The target is an SH3 domain-containing protein from Verrucomicrobiota.

Target sequence: MQRFTANSDYEEQDRRPIRLDVGDEVTAGPPDRAWPGWIWATDRDGNHGYIPEDDLQAIDGGRFRVTRAFDPTVLTIRRGDRLESLRQIHGWHWCRNEAGAEGWVAGYLLRPE

Starting minibinder sequence: GIKKIYEILKKYGAREGILIHIALLYRLGNIKIDKNISKEALRRLLKKFILDFDSSTIEAIHKEIIEFLNQ

Predicted structure:
């Protein structure tokens, strides 16, 4: 468990975020949208997002089955907020603030305490 | 596309967490990088991602991006 202070404000930018449960299937986007450690995935409803490849299992072609639920929530932060990092993956953190709210924060927005 | 711009930014020190965030926002339509982007607009964009490059670096990045986009 690692603690940080937010070095900037940030809030959610995605109007239709992808939310995935274990067992769901997604399709990977075109290869030019892939990233080391991340898959640009599309669900059956047309929602998109980058999903940690660690949380997906390849079925065939560009199809994947979800092996870890993906909560798309981006944590709203203000500079100076104190945050607890609960998971770190490929430059992003799932954090909890002092109010108990949880969500993703890009690592570059965080200063170690 | 955006992948070449990513390669240019990586060359100048942008890290994985920053690059994936840029890619995400670009795919969502929240940021725009096209052949008409000015050096000042590029500087402001990169600063949003805590990429506070000096003027010579911004000029170099801008030149590479514009050269790519005009191909």
């Amino acid at each position: 468990m690692q603690r940080f202070t937010a070095n900037s404000d940030y809030e959610e930018q995605d109007r239709r975020p992808i939310r995935l449960d274990v067992g769901d299937e997604v399709t990977a986007g075109p290869p030019d949208r892939a990233w080391p450690g991340w898959i640009w995935a599309t669900d059956r409803d047309g929602n998109h997002g980058y999903i940690p490849e660690d949380d997906l299992q390849a079925i065939d072609g560009g199809r994947f089955r979800v092996t870890r639920a993906f909560d798309p929530t981006v944590l709203t932060i203000r500079r100076g907020d104190r945050l607890e990092s609960l998971r770190q993956i490929h430059g992003w953190h799932w954090c909890r603030n002092e109010a108990g709210a949880e969500g993703w924060v890009a690592g570059y927005l965080l200063r170690p305490e | 596309g955006i992948k070449k711009i990513y390669e240019i930014l990586k060359k100048y020190g942008a890290r994985e967490g920053i690059l994936i965030h840029i890619a995400l926002l670009y795919r969502l339509g929240n940021i725009k990088i096209d052949k008409n982007i000015s050096k000042e607009a590029l500087r402001r964009l990169l600063k949003k991602f805590i990429l506070d490059f000096d003027s010579s670096t911004i000029e170099a990045i801008h030149k590479e991006i514009i050269e790519f986009l005009n191909q």

None of these binders has been made or assayed, so every structure and every effect on binding is a prediction.

The His21Asn+Ala23Trp variant is predicted to associate less readily than the template, meaning the best design so far, here the starting sequence. Both positions lie in binder helix 2. His21 hydrogen-bonds to target Tyr10 and Tyr108 and rests against their rings and that of Trp92, while binder Ala23 sits against target Trp35 and Tyr50. The variant has no reliable bound structure. Asparagine may be too short to replace histidine, or tryptophan too large for the alanine site, but the effects cannot be separated. Neither mutation is kept.

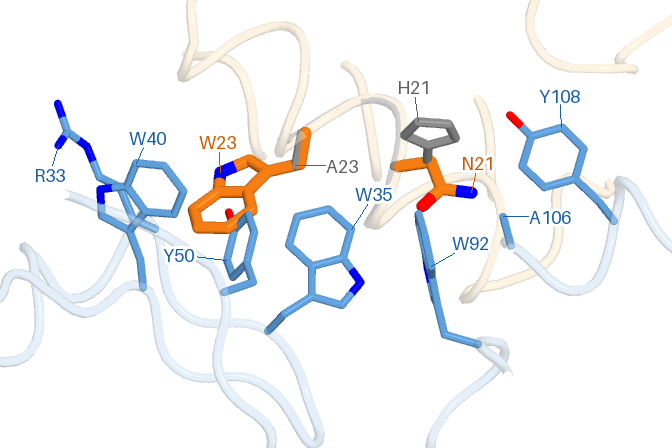
His21Asn+Ala23Trp laid onto the template's pose, with old side chains in gray, new ones in orange and target residues, including Trp35, Tyr50, Trp92 and Tyr108, in blue. The close-ups each come from a single predicted structure, whose polar contacts are dashed; the description keeps to bonds found in a majority of the models.

According to the model, His21Leu+Leu24Trp likely diminishes binding. Leucine cannot form the hydrogen bonds that binder His21 makes with the target's tyrosines. One helical turn along, tryptophan adds considerable bulk where binder Leu24 meets target Trp40 and Tyr50. Either change could be responsible, and the variant's placement is too uncertain to show which. The template stays as it is.

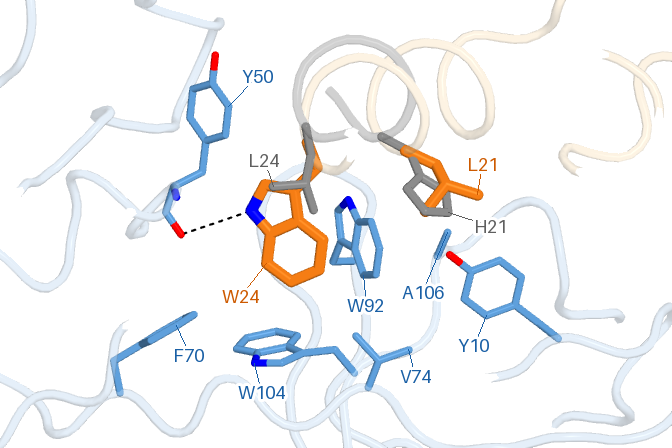
His21Leu+Leu24Trp with target residues including Tyr10, Tyr50, Trp92 and Trp104.

Carrying Gly17Met, the binder forms a weaker predicted interaction than the template does. Gly17, in helix 2, only grazes target Gly91, Trp92 and Tyr108, and no dependable arrangement emerges with methionine in its place. The absence of a side chain may be what lets the helix approach this aromatic surface closely. Glycine is retained.

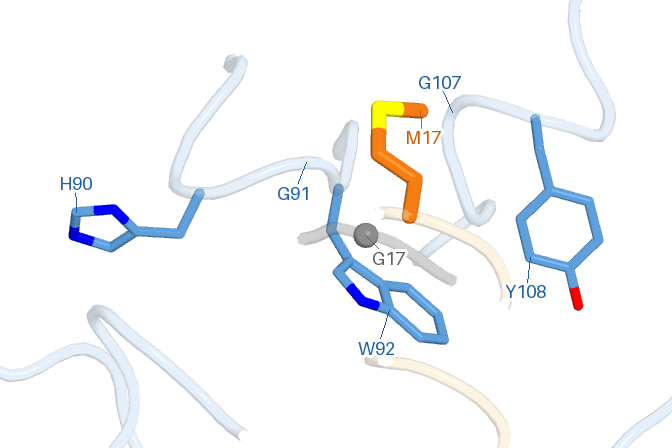
Gly17Met near target His90, Gly91, Trp92 and Tyr108.

Computed binding after Ile20Thr+Phe49Met is weaker. Binder Ile20 projects from helix 2 into a cluster formed by target Trp35, Trp38, Tyr50 and Trp92, and binder Phe49, in helix 3, leans on target Tyr108. Threonine brings a smaller, polar side chain to the cluster, and methionine replaces a flat ring with a flexible chain. Both could loosen the packing, although the new contacts cannot be established. The pair is dropped.

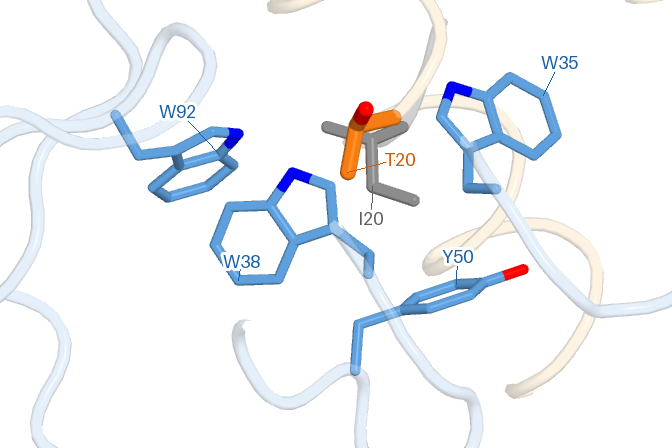
Ile20Thr laid onto the template's pose among target Trp35, Trp38, Tyr50 and Trp92.

The Phe49Ile variant is expected to associate less readily than the template. Here the binder ring lying against target Tyr108 is replaced on its own, and the model no longer positions the binder with confidence. Because isoleucine is also hydrophobic, the result suggests that the shape or reach of phenylalanine matters, whether for touching the target or for supporting the binder's fold. Phe49 stays.

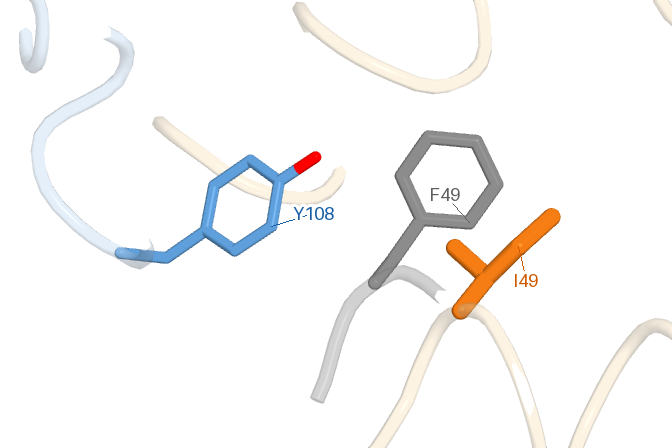
Phe49Ile superimposed on the template's pose beside target Tyr108.

The model indicates that Ala23Leu likely reduces binding. The methyl group of binder Ala23 fits against target Trp35 and Tyr50, whereas the leucine variant has no well-defined binding mode. A reasonable inference is that helix 2 runs too close to these rings to admit a larger side chain, even a nonpolar one. The template keeps alanine.

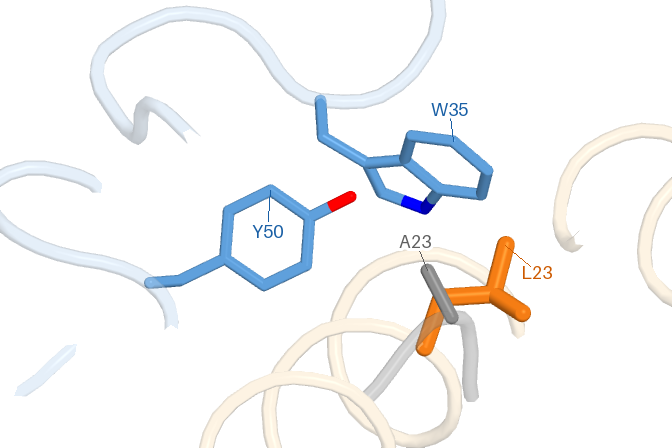
Ala23Leu with target Trp35 and Tyr50.

With Leu19Phe+Ile20Tyr, the modelled interaction is weaker than the template's. These neighbors in binder helix 2 both touch target Trp35, and Ile20 also reaches the rest of the aromatic cluster. No trustworthy contacts are available for the replacements. The ring at position 19 may crowd the interface, or the tyrosine hydroxyl may be buried without a partner, but the paired change isolates neither. Both are set aside.

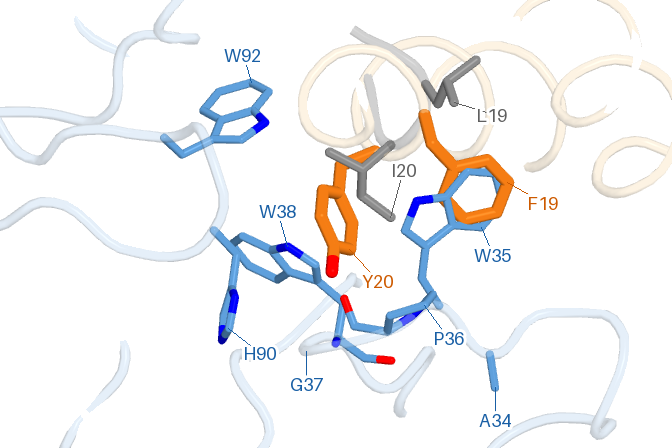
Leu19Phe+Ile20Tyr laid onto the template's pose near target Trp35, Trp38, His90 and Trp92.

Predicted binding after Glu16Trp+Ile20Val is weaker. Binder Glu16, early in helix 2, makes only glancing contact with target Trp35, Pro36 and His90. Tryptophan removes its charge and adds bulk, while valine shortens the binder side chain that enters the aromatic cluster. The complex is poorly defined, so crowding at the edge and underfilling at the center both remain possible. The template is unchanged.

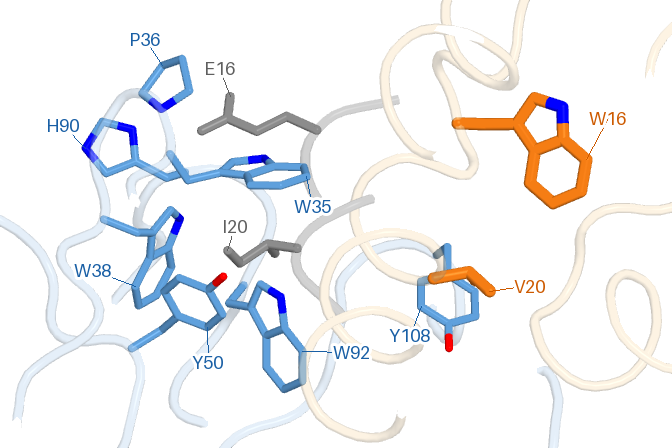
Glu16Trp+Ile20Val overlaid on the template's pose with target residues including Trp35, Pro36, Trp38, His90 and Trp92.

The Ala23Ile+Asn30Gln variant is computed to associate less readily than the template. Binder Asn30 lies in the loop after helix 2 and just brushes target Gln13, and glutamine lengthens it while preserving the amide. Isoleucine enlarges binder position 23 against target Trp35 and Tyr50. The variant cannot be placed reliably, which is consistent with limited room at position 23, although the loop mutation may contribute. Neither is carried forward.

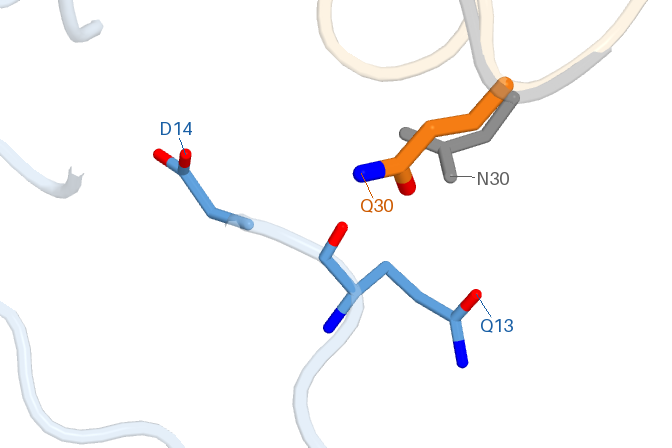
Asn30Gln laid onto the template's pose beside target Gln13 and Asp14.

From what the model says, Tyr6Leu+Arg27Gln likely enhances binding by a large margin. In binder helix 1, Leu6 preserves the contact that tyrosine makes with target Trp35, and binder Glu7 and Lys10 now also meet that ring. In helix 2, Arg27 hydrogen-bonds to the backbone of target Asp32 but holds its positive charge near target Arg33. Gln27 gives up that bond and the charge, stays against target Arg33 and Trp40, and adds contact with Tyr50. Closer seating of helix 1 or reduced repulsion in this sequence could explain the gain, but neither mutation can be credited alone. This variant becomes the template.

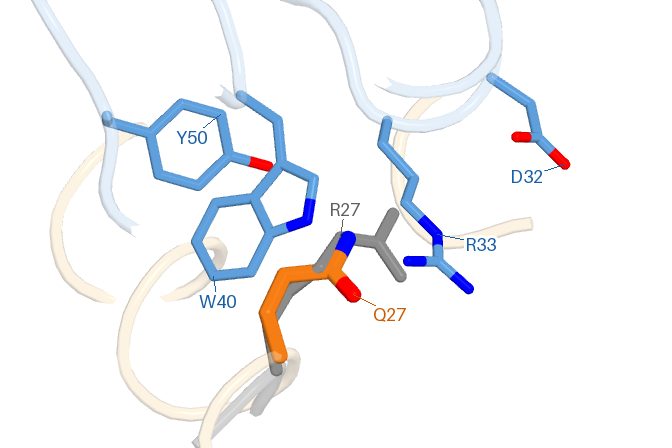
Arg27Gln with target Asp32, Arg33, Trp40 and Tyr50.

Carrying Leu28Asp, the binder makes a weaker predicted interaction than the new template. Leu28, late in helix 2, lies against target Asp14. The aspartate has no consistent contact with the target, and the binder adopts a different pose. Losing nonpolar surface and introducing a negative charge near another carboxylate plausibly disfavor the earlier arrangement. Leucine is retained.

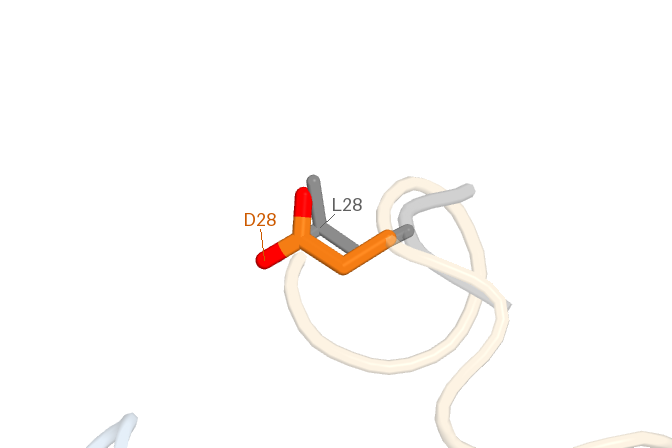
Leu28Asp with the template binder laid onto the variant's pose and no target residue near enough to be drawn.

Modelled binding after Asn30Leu+Ile50Leu is much weaker. Both are binder loop positions: Asn30 skims target Gln13, and Ile50 rests on target Tyr108. The first mutation removes a polar amide, and the second moves a branch point without changing size. With no credible bound structure for the variant, the contacts do not explain so large a loss or assign it to either site. The pair is discarded.

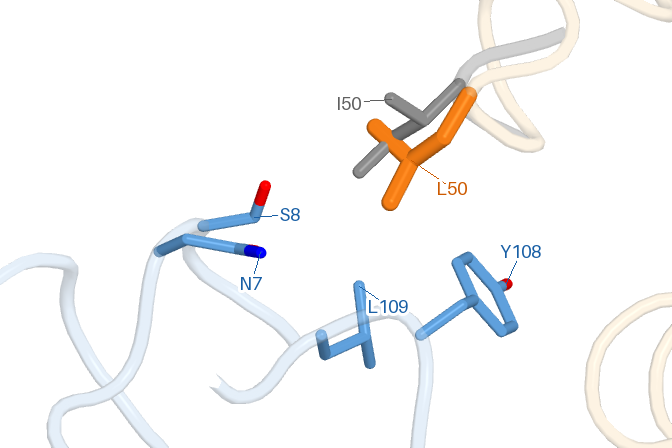
Ile50Leu laid onto the template's pose near target Asn7, Ser8, Tyr108 and Leu109.

The Ile20Leu variant is predicted to associate far less readily than the template. Leucine touches target Trp35, Trp38, Tyr50 and Trp92, just as isoleucine does, so the identity of the partners does not account for the result. The cluster may be sensitive to side-chain shape, with the differently branched isomer fitting its rings less well. The mutation is not adopted.

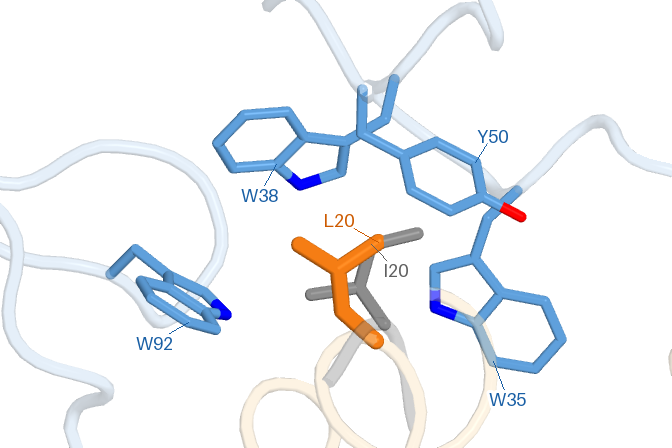
Ile20Leu among target Trp35, Trp38, Tyr50 and Trp92.

In the model, Lys3Glu+Ile20Leu likely diminishes binding sharply. Binder Lys3, in helix 1, forms a backbone-to-backbone hydrogen bond with target Asp32 and lies against Asp32 and Trp35. Glutamate could keep a backbone bond in principle, but would put a negative charge beside the aspartate, and the variant yields no settled complex. Since Ile20Leu alone already causes a large predicted loss, the charge reversal can only be said not to rescue it. The template stands.

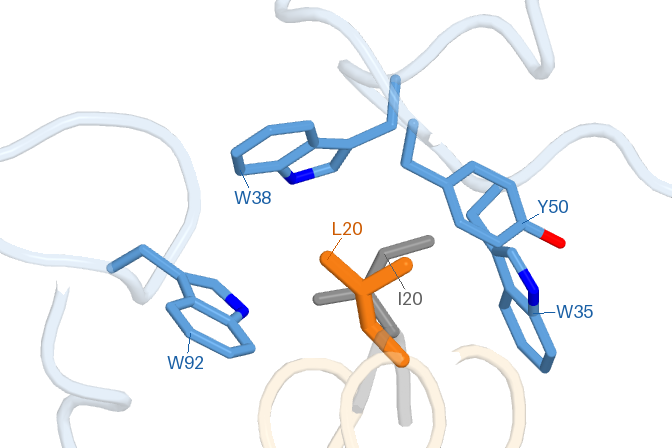
Ile20Leu in the Lys3Glu+Ile20Leu variant, with target Trp35, Trp38, Tyr50 and Trp92.

With Ile20Phe, the computed interaction is stronger than the template's. Phenylalanine engages the same target residues, Trp35, Trp38, Tyr50 and Trp92, and its broad nonpolar ring probably complements them better than a branched aliphatic chain does. The surroundings also adjust: binder Ala23 gains contact with target Trp35, binder Leu24 reaches target Trp92, and binder Gln27 hydrogen-bonds to target Arg33. Binder Lys3, Glu7 and Lys10 lose their packing against target Trp35, so those helix 1 contacts appear dispensable here. Phe20 joins the template.

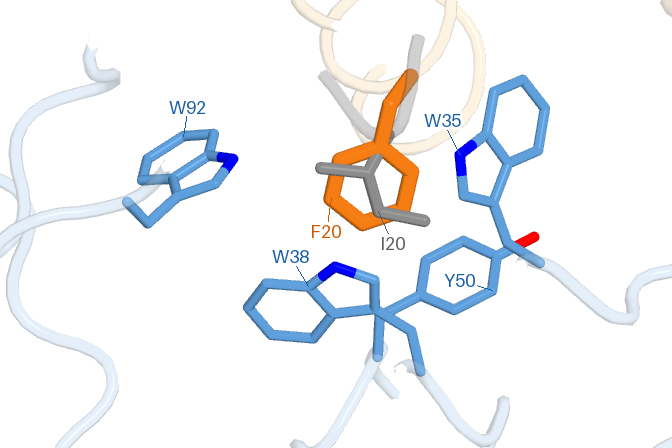
Ile20Phe among target Trp35, Trp38, Tyr50 and Trp92.

Binding after Leu25Gln is expected to be much weaker. In the template, Leu25 of helix 2 has only marginal contact with target Tyr10 and Glu12, yet the glutamine variant lacks a reliable binding mode. Such light contacts do not explain the loss. Leucine may instead support the binder's own hydrophobic packing, a role that a polar amide would fill poorly. Leu25 is kept.

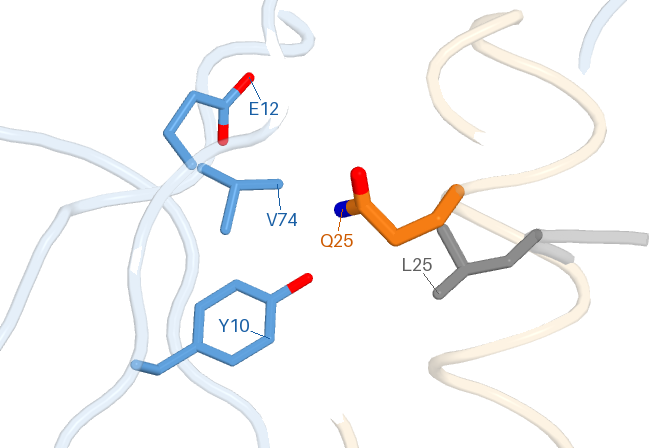
Leu25Gln near target Tyr10, Glu12 and Val74.

The Gln27Arg variant is predicted to associate far less readily than the template. Binder Gln27 hydrogen-bonds to target Arg33 and sits against Arg33 and Trp40. Restoring arginine removes a neutral hydrogen-bond acceptor and adds positive charge beside the target's arginine. That may be costly in this particular sequence, but the variant's geometry is too uncertain to confirm it. The template does not change.

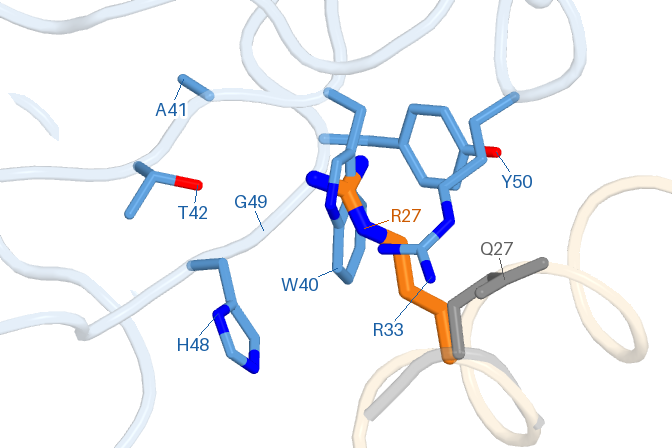
Gln27Arg laid onto the template's pose with target residues including Arg33, Trp40, His48 and Tyr50.

According to the model, Arg15Asn+Gln27Arg likely improves binding. Binder Arg15, in the loop before helix 2, has no persistent target contact, and Asn15 only grazes target Tyr108. Binder Arg27 loses glutamine's hydrogen bond to target Arg33 but forms one to Tyr50, and lies along Arg33, Trp40 and Tyr50 despite the nearby like charge. Because Gln27Arg alone is strongly disfavored, Arg15Asn makes the difference in this background, though its slight contact does not show how. Removing one arginine may offset the charge of adding another, or asparagine may alter how the loop positions the helix. Both mutations enter the template.

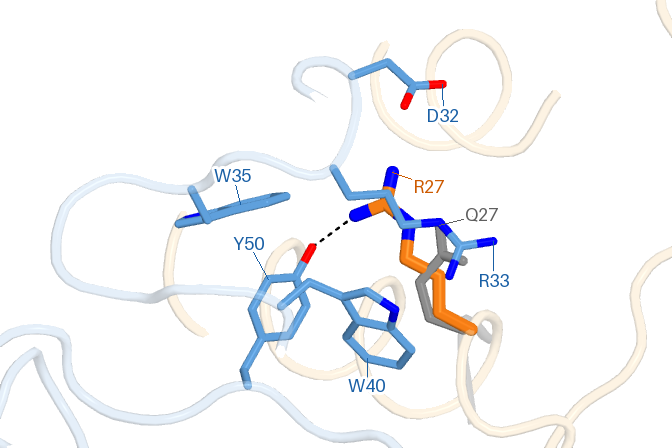
Gln27Arg in the Arg15Asn+Gln27Arg variant, with target Asp32, Arg33, Trp35, Trp40 and Tyr50.

Carrying His21Asn+Leu24Phe, the binder forms a much weaker modelled interaction than the template. Binder His21 still bridges target Tyr10 and Tyr108 through hydrogen bonds and touches Trp92, while binder Leu24 now lies against target Tyr50 and Trp92. Asparagine is polar but lacks histidine's ring and reach, and phenylalanine may overfill the leucine site. No dependable complex is obtained to distinguish these explanations, and neither mutation is kept.

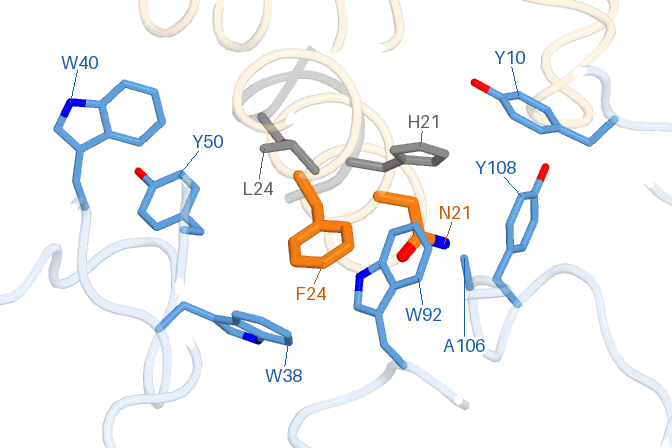
His21Asn+Leu24Phe with target residues including Tyr10, Tyr50, Trp92 and Tyr108.

The best design overall is the template produced by Arg15Asn+Gln27Arg. It differs from the start by Tyr6Leu+Arg15Asn+Ile20Phe, with position 27 back at its original arginine. Its predicted binding is far stronger than that of the start, and its interface is modelled with confidence.

Final minibinder sequence: GIKKILEILKKYGANEGILFHIALLYRLGNIKIDKNISKEALRRLLKKFILDFDSSTIEAIHKEIIEFLNQ

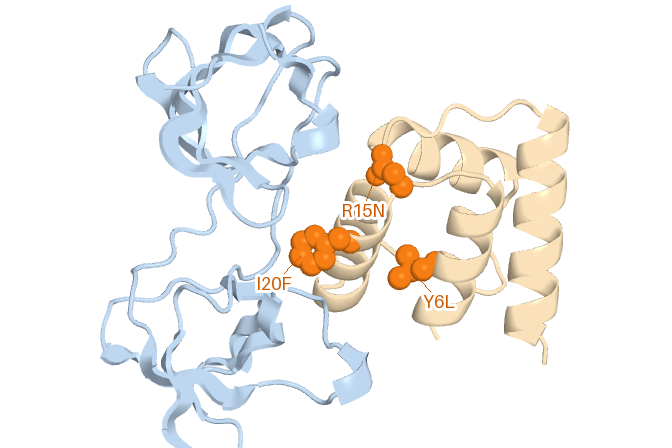
The whole final complex, with the target in pale blue, the binder in pale orange and the side chains that differ from the start as orange spheres.

The predictions favor a binder that lays helix 2 across the target's aromatic surface with closely matched side chains. At binder position 20, phenylalanine is the best of the residues tried against target Trp35, Trp38, Tyr50 and Trp92. Histidine at 21 supplies both ring packing and hydrogen bonds to target Tyr10 and Tyr108, and leucine at 24 covers target Tyr50 and Trp92, although replacements at these two positions appear only in paired mutations. Glycine at 17 and alanine at 23 are favored, probably because space is tight.

Around this center, the preferred contacts are largely nonpolar: binder Leu6 and Leu19 on target Trp35, binder Ile18 and Ile50 on target Tyr108, and binder Leu28 on target Trp40. Hydrogen bonds line the edges, from binder Lys3 to the backbone of target Asp32, from the backbone of binder Gly29 to target Arg15, and from binder Asn30 to target Glu12. Position 27 suits a long polar side chain whose identity depends on context, with glutamine favored when the binder has Arg15 and arginine doing well alongside Asn15.

The predictions argue against added bulk at binder positions 17 and 23, leucine at 20, glutamine at 25, aspartate at 28 and isoleucine at 49. They also counsel care with seemingly conservative swaps and with residues that hardly meet the target, since either can carry a large loss in computed binding.